The target is a polymerase nucleotidyl transferase domain-containing protein from the Bacteroidota/Chlorobiota group, possibly just one domain of it.

Target sequence: MENKEYIKPVELIKEYLAEQGINVSGLFLFGSRARGDNNPDSDYDLMIVVDKDFQQGEKRKLVSKIYKHLIENDSVLNIDLVIKPIEYYNWESQNIGFLSYSVKKEGILV

Starting nanobody (VHH) sequence: DVQLQASGGGSVQAGGSLRLSCVASQNISIRFATGWYRQVPGSQRERVALIYKGIIFAAGSVEGRFTISRDNAKNSIYLQMNNLKPEDSAVYYCRAGYRRTYWGQGTQVTVSS

Numbering is sequential along each chain and follows no antibody scheme. The site on the target includes a helical face carrying Ser64, Tyr67, Lys68, Ile71 and Glu72, a loop from Asp74 to Asn78, and strand residues Ile79 and Asp80. The binder's CDR2 lies across these, while its CDR3 reaches toward target Glu5, Pro40 and Asp41.

Nothing here is assayed: all structures and all effects on binding are predicted by a model. Each mutant is compared with the parent, the best design so far. Replacements always refer to the binder.

## Mutant 1: p.Tyr52Lys

Binding to the target under p.Tyr52Lys is predicted to be severely impaired. In the parent, CDR2 residue Tyr52 rests against target Tyr67, Ile71 and Val76 and hydrogen-bonds to the Leu77 backbone. The mutant cannot be placed reliably on the target, plausibly because a flexible, charged chain suits this nonpolar patch poorly.

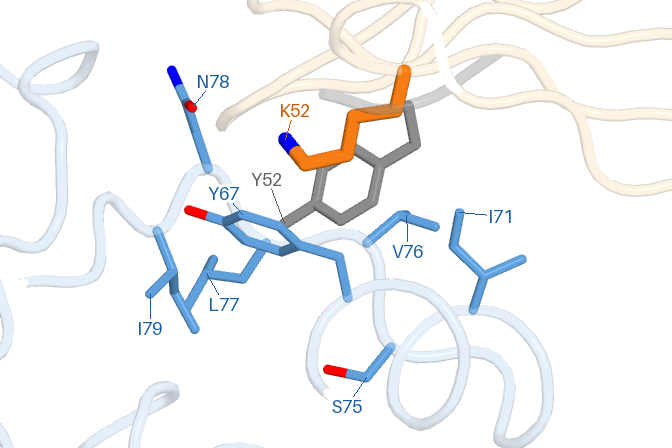
The p.Tyr52Lys mutant laid onto the parent's pose near target Tyr67, Ile71, Val76 and Leu77, with the old side chain gray, the new one orange and target residues blue. Dashes in these pictures mark polar contacts in a single prediction; the text follows the consensus of the predictions, so the two can differ.

## Mutant 2: p.Lys53Phe

Should p.Lys53Phe be made, recognition of the target is expected to deteriorate sharply. Lys53, also in CDR2, lies along target Tyr67, hydrogen-bonds to Asn78 and the Ile79 backbone, and forms a salt bridge with Asp80. Phenylalanine offers neither a charge nor a side-chain donor, which may explain why no dependable complex emerges.

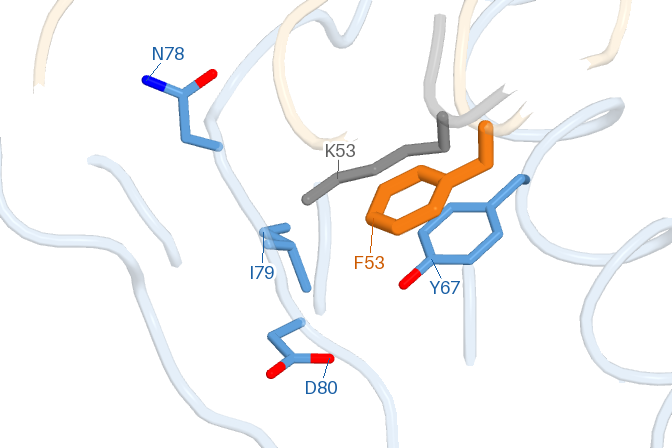
The p.Lys53Phe replacement beside target Tyr67, Asn78, Ile79 and Asp80.

## Mutant 3: p.Lys53Thr

In the prediction, p.Lys53Thr makes the binder bind far worse, and its placement is again uncertain. Threonine can hydrogen-bond, but it is short and neutral. Polarity alone seems insufficient: reaching target Asp80 probably takes lysine's length as well as its charge.

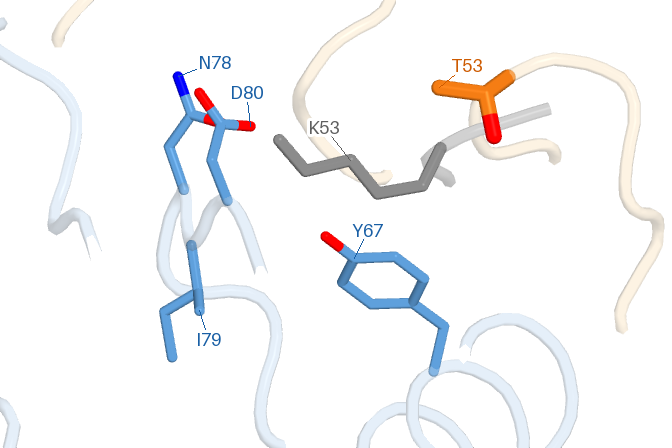
The p.Lys53Thr mutant laid onto the parent's pose near target Tyr67, Asn78, Ile79 and Asp80.

## Mutant 4: p.Leu50Ser

Modelled binding under p.Leu50Ser is impaired. Leu50 of CDR2 only grazes target Ile71, yet the serine mutant has no trustworthy binding position. So light a contact hardly explains this; perhaps the nonpolar side chain also supports neighbouring binder residues.

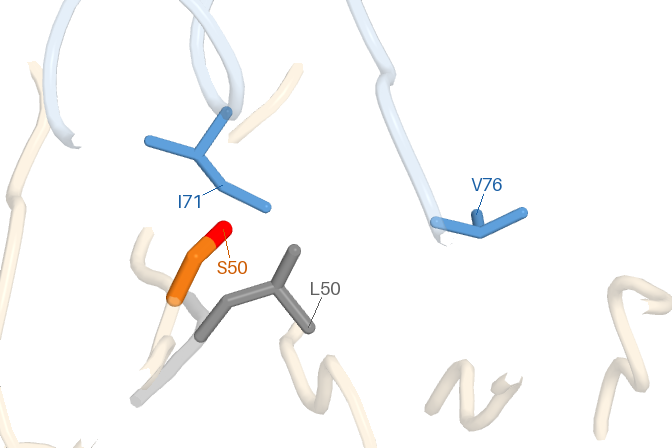
The p.Leu50Ser replacement near target Ile71 and Val76.

## Mutant 5: p.Leu50Val

Should p.Leu50Val be made, recognition is predicted to continue essentially unaltered. Valine settles against target Ile71 more fully than leucine does, without a clear benefit, so the parent keeps Leu50. Taken with serine, this suggests that nonpolar character matters more here than exact shape.

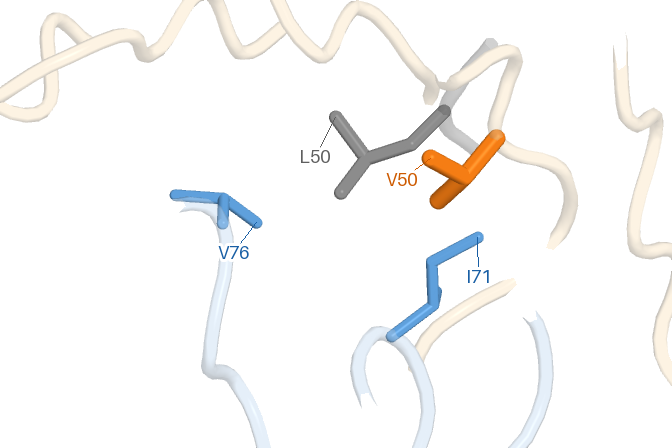
The p.Leu50Val replacement near target Ile71 and Val76.

## Mutant 6: p.Tyr52Ser

By the model's estimate, p.Tyr52Ser makes the binder bind far worse. No reliable arrangement of the complex is found. Serine retains a hydroxyl but lacks the ring that covers target Tyr67, Ile71 and Val76, and it is probably too short to keep the bond to Leu77.

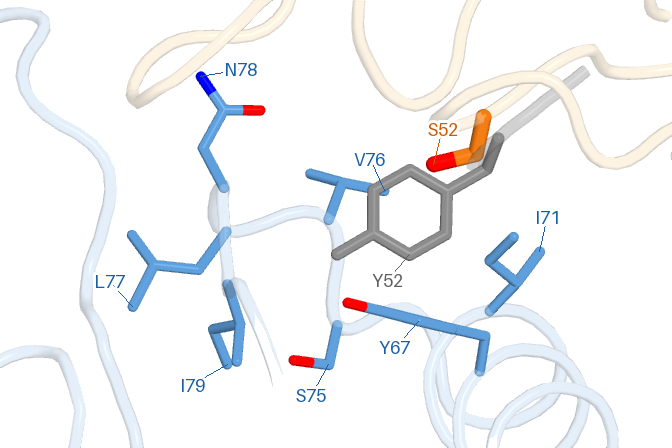
The p.Tyr52Ser replacement facing target Tyr67, Ile71, Val76 and Leu77.

## Mutant 7: p.Phe57Met

Predicted binding under p.Phe57Met is preserved. At this CDR2 position, methionine touches target Lys68, Ile71 and Glu72 just as phenylalanine does, so an aromatic ring appears dispensable. Elsewhere, binder Arg31 loses its salt bridge with target Asp43. With no net gain, the original design remains the parent.

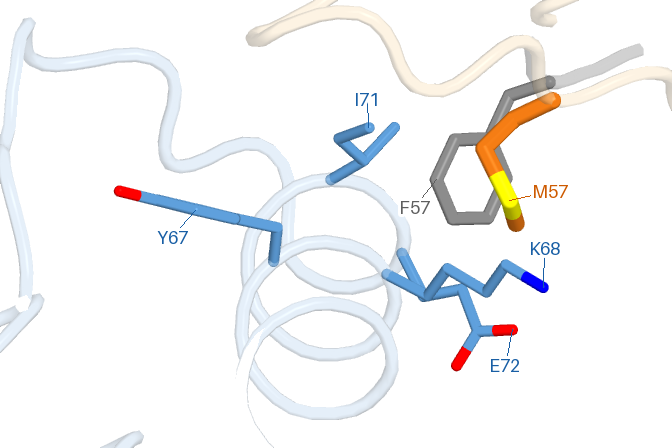
The p.Phe57Met replacement beside target Lys68, Ile71 and Glu72.

## Mutant 8: p.Tyr52Asn

Should p.Tyr52Asn be made, recognition is expected to deteriorate greatly. The model cannot settle on how this mutant sits. An amide can hydrogen-bond to backbone, but it likely supplies too little nonpolar surface to replace tyrosine against target Tyr67, Ile71 and Val76.

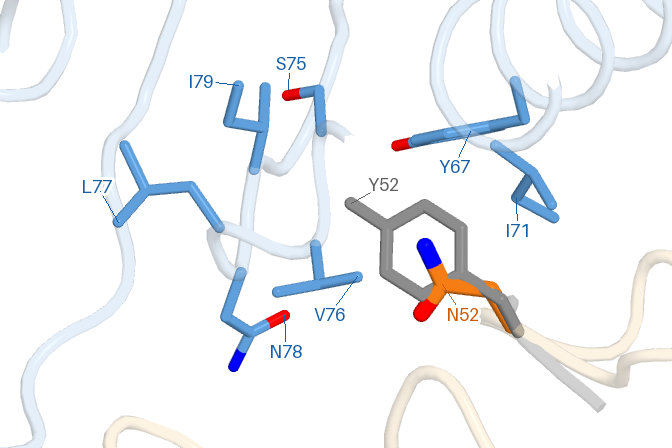
The p.Tyr52Asn replacement facing target Tyr67, Ile71, Val76 and Leu77.

## Mutant 9: p.Ser29Gly

According to the prediction, p.Ser29Gly makes the binder bind better. Neither residue at this CDR1 position holds a steady contact with the target. Elsewhere, binder Arg95 gains a salt bridge with target Asp74 and binder Arg99 meets target Leu77, while the bridge from binder Arg31 to target Asp43 disappears. Glycine's backbone freedom may let the loops resettle, though the contacts do not establish this. This mutant becomes the parent.

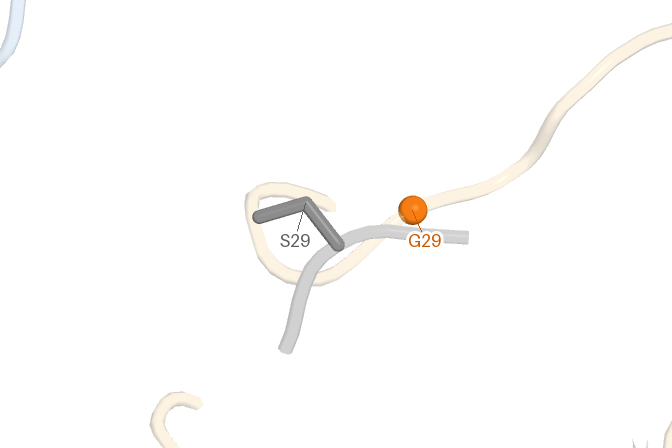
The p.Ser29Gly replacement, with no target residue close enough to be drawn.

## Mutant 10: p.Tyr98His

Computed binding under p.Tyr98His is improved. In the current parent, Tyr98 of CDR3 leans on target Leu77 and Asn78; His98 instead makes a backbone-to-backbone hydrogen bond with Leu77. Since that bond uses no side-chain atoms, the smaller ring may help by letting the main chains approach. Binder Arg31 loses contact with target Asn78, as does binder Arg99 with target Leu77. His98 is carried forward alongside Gly29.

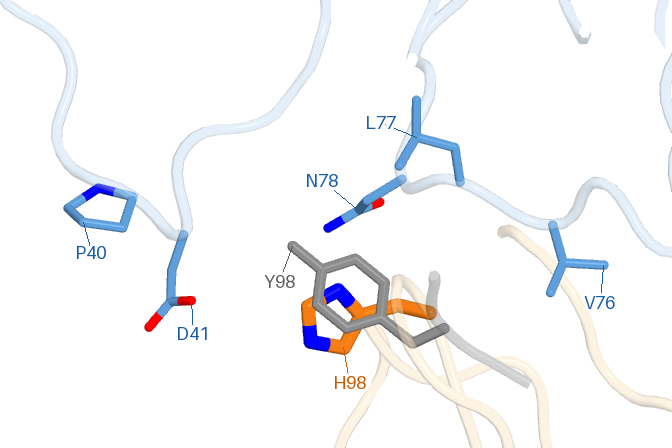
The p.Tyr98His replacement near target Pro40, Asp41, Leu77 and Asn78.

## Mutant 11: p.Phe57Trp

Should p.Phe57Trp be made, recognition is predicted to improve. Phe57 now contacts target Tyr67, Lys68 and Ile71, whereas tryptophan lies against Ile71 and Glu72 and hydrogen-bonds to Glu72. Its indole combines a broad surface with a donor that phenylalanine and methionine lack, a plausible source of the gain.

Binder Arg47, in the framework, also gains contact with target Ile71 and a hydrogen bond to its backbone, and the backbone of binder Arg31 bonds to target Asn78. Trp57 joins Gly29 and His98 in the parent.

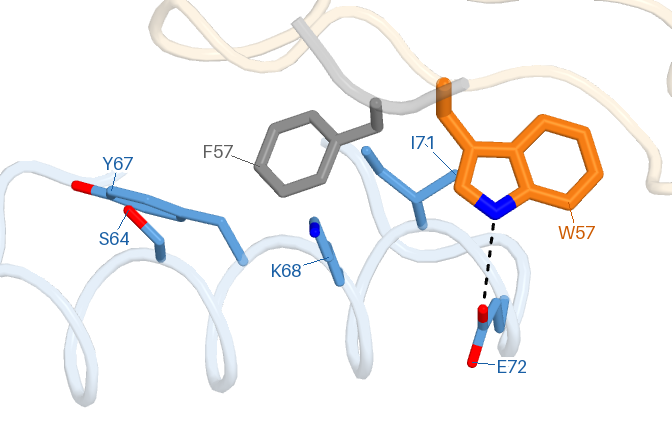
The p.Phe57Trp replacement beside target Tyr67, Lys68, Ile71 and Glu72.

## Mutant 12: p.Gly97Glu

In the model, p.Gly97Glu makes the binder bind far worse. Gly97 of CDR3 just brushes target Val76. Glutamate presses against it, but the newly gained contacts of binder Arg31 and Arg47 vanish. More contact is not necessarily useful: a bulky, charged group beside a nonpolar residue may push the binder out of position.

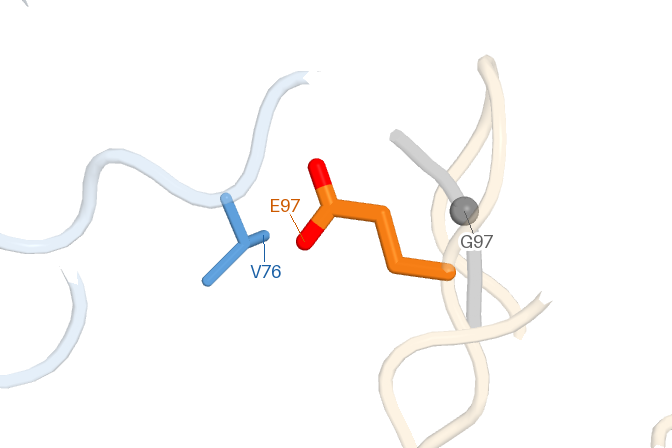
The p.Gly97Glu replacement next to target Val76.

## Mutant 13: p.Tyr52Lys

Predicted binding under p.Tyr52Lys, this time in the current parent, is severely impaired. Tyr52 here rests on target Leu77 as well as Tyr67, Ile71 and Val76, and keeps its backbone hydrogen bond. Lysine again leaves the complex poorly defined, so the gains elsewhere apparently cannot compensate.

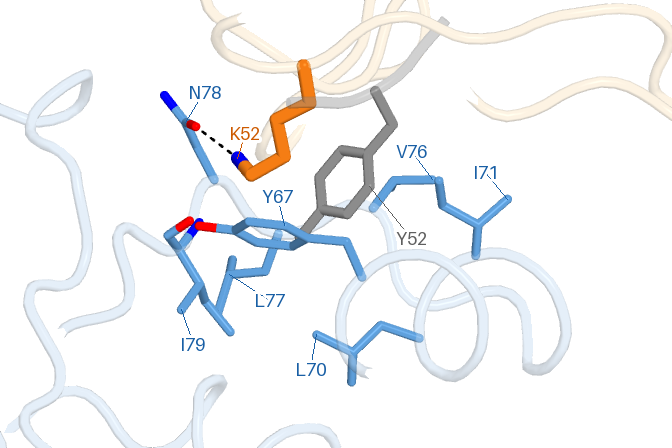
The p.Tyr52Lys replacement among target Tyr67, Ile71, Val76 and Leu77.

## Mutant 14: p.Arg99Tyr

Should p.Arg99Tyr be made, recognition is expected to deteriorate. Arg99 of CDR3 forms a salt bridge with target Glu5 and hydrogen-bonds to the Pro40 backbone, despite the like charge of target Arg33 nearby. Tyrosine still touches Glu5 and Pro40 but makes neither bond, and binder Arg31 and His98 lose their hydrogen bonds to target Asn78. Arginine's polar contacts seem to outweigh any repulsion.

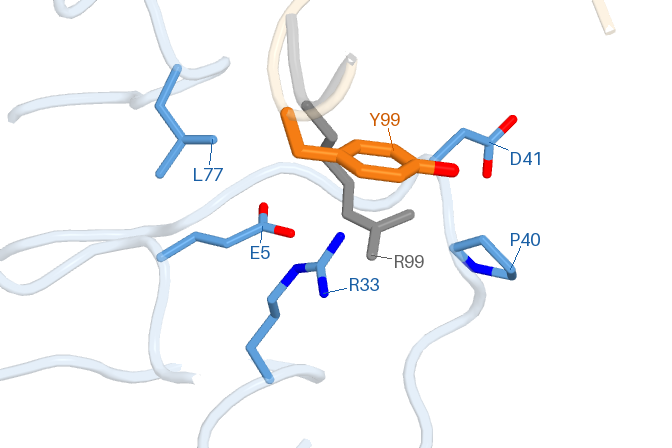
The p.Arg99Tyr replacement near target Glu5, Arg33 and Pro40.

## Mutant 15: p.Arg95His

As modelled, p.Arg95His makes the binder bind worse. In this parent, Arg95 of CDR3 only skims target Val76, and histidine makes no lasting contact. Binder His98 loses its contact with target Leu77 and its bond to the Asn78 backbone, and binder Ile55 shifts from target Ile71 to Tyr67. Binder Arg31 gains a salt bridge with target Asp41, and binder Trp57 reaches target Lys68, but these do not offset the loss. The effect is probably indirect, through the seating of CDR3.

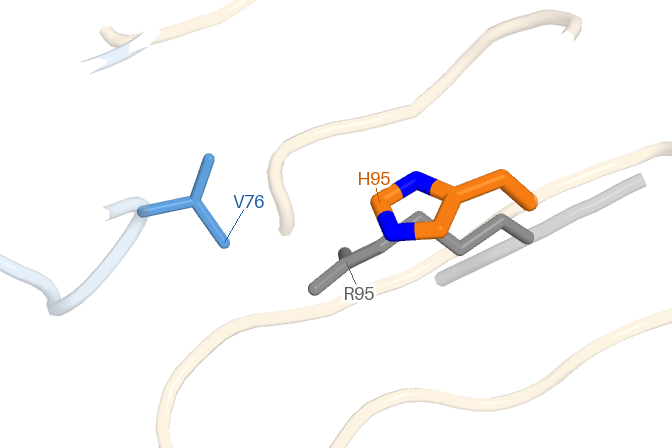
The p.Arg95His replacement near target Val76.

## Mutant 16: p.Tyr52Arg

Binding under p.Tyr52Arg is predicted to be severely impaired. No credible docking arrangement results. Arginine is large and has a flat end, but its charge likely fits poorly among target Tyr67, Ile71, Val76 and Leu77, where tyrosine offers a neutral ring.

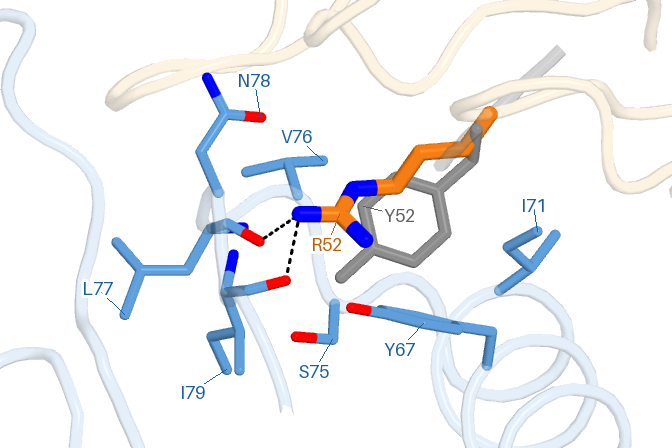
The p.Tyr52Arg replacement among target Tyr67, Ile71, Val76 and Leu77.

## The resulting design

The best design is mutant 11, carrying p.Ser29Gly, p.Phe57Trp and p.Tyr98His. It is predicted to bind far better than the starting nanobody, although confidence in its modelled interface is only moderate.

Final sequence: DVQLQASGGGSVQAGGSLRLSCVASQNIGIRFATGWYRQVPGSQRERVALIYKGIIWAAGSVEGRFTISRDNAKNSIYLQMNNLKPEDSAVYYCRAGHRRTYWGQGTQVTVSS

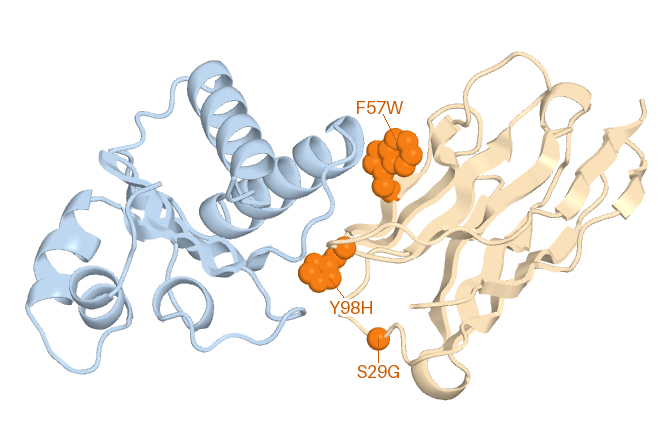
The whole final complex, with the target pale blue, the binder pale orange and the side chains that differ from the start as orange spheres.

## What this target wants

The predictions favor an interface centred on CDR2. Binder Tyr52 covers the nonpolar patch around target Ile71 and bonds to the Leu77 backbone; other aromatics there are untested. Binder Lys53 supplies a long, positive side chain for target Asn78, Ile79 and Asp80. Position 57 does best with tryptophan, which adds a donor for target Glu72, and position 50 accepts nonpolar leucine or valine.

Around that centre, the predictions favor glycine at binder position 29, histidine at 98 beside target Leu77 and Asn78, and arginine at 99 for target Glu5 and Pro40. They disfavor charged or small polar residues at 52, phenylalanine or threonine at 53, and tyrosine at 99. Light contact does not make a position free to change: serine at 50, histidine at 95 and especially glutamate at 97 all weaken predicted binding.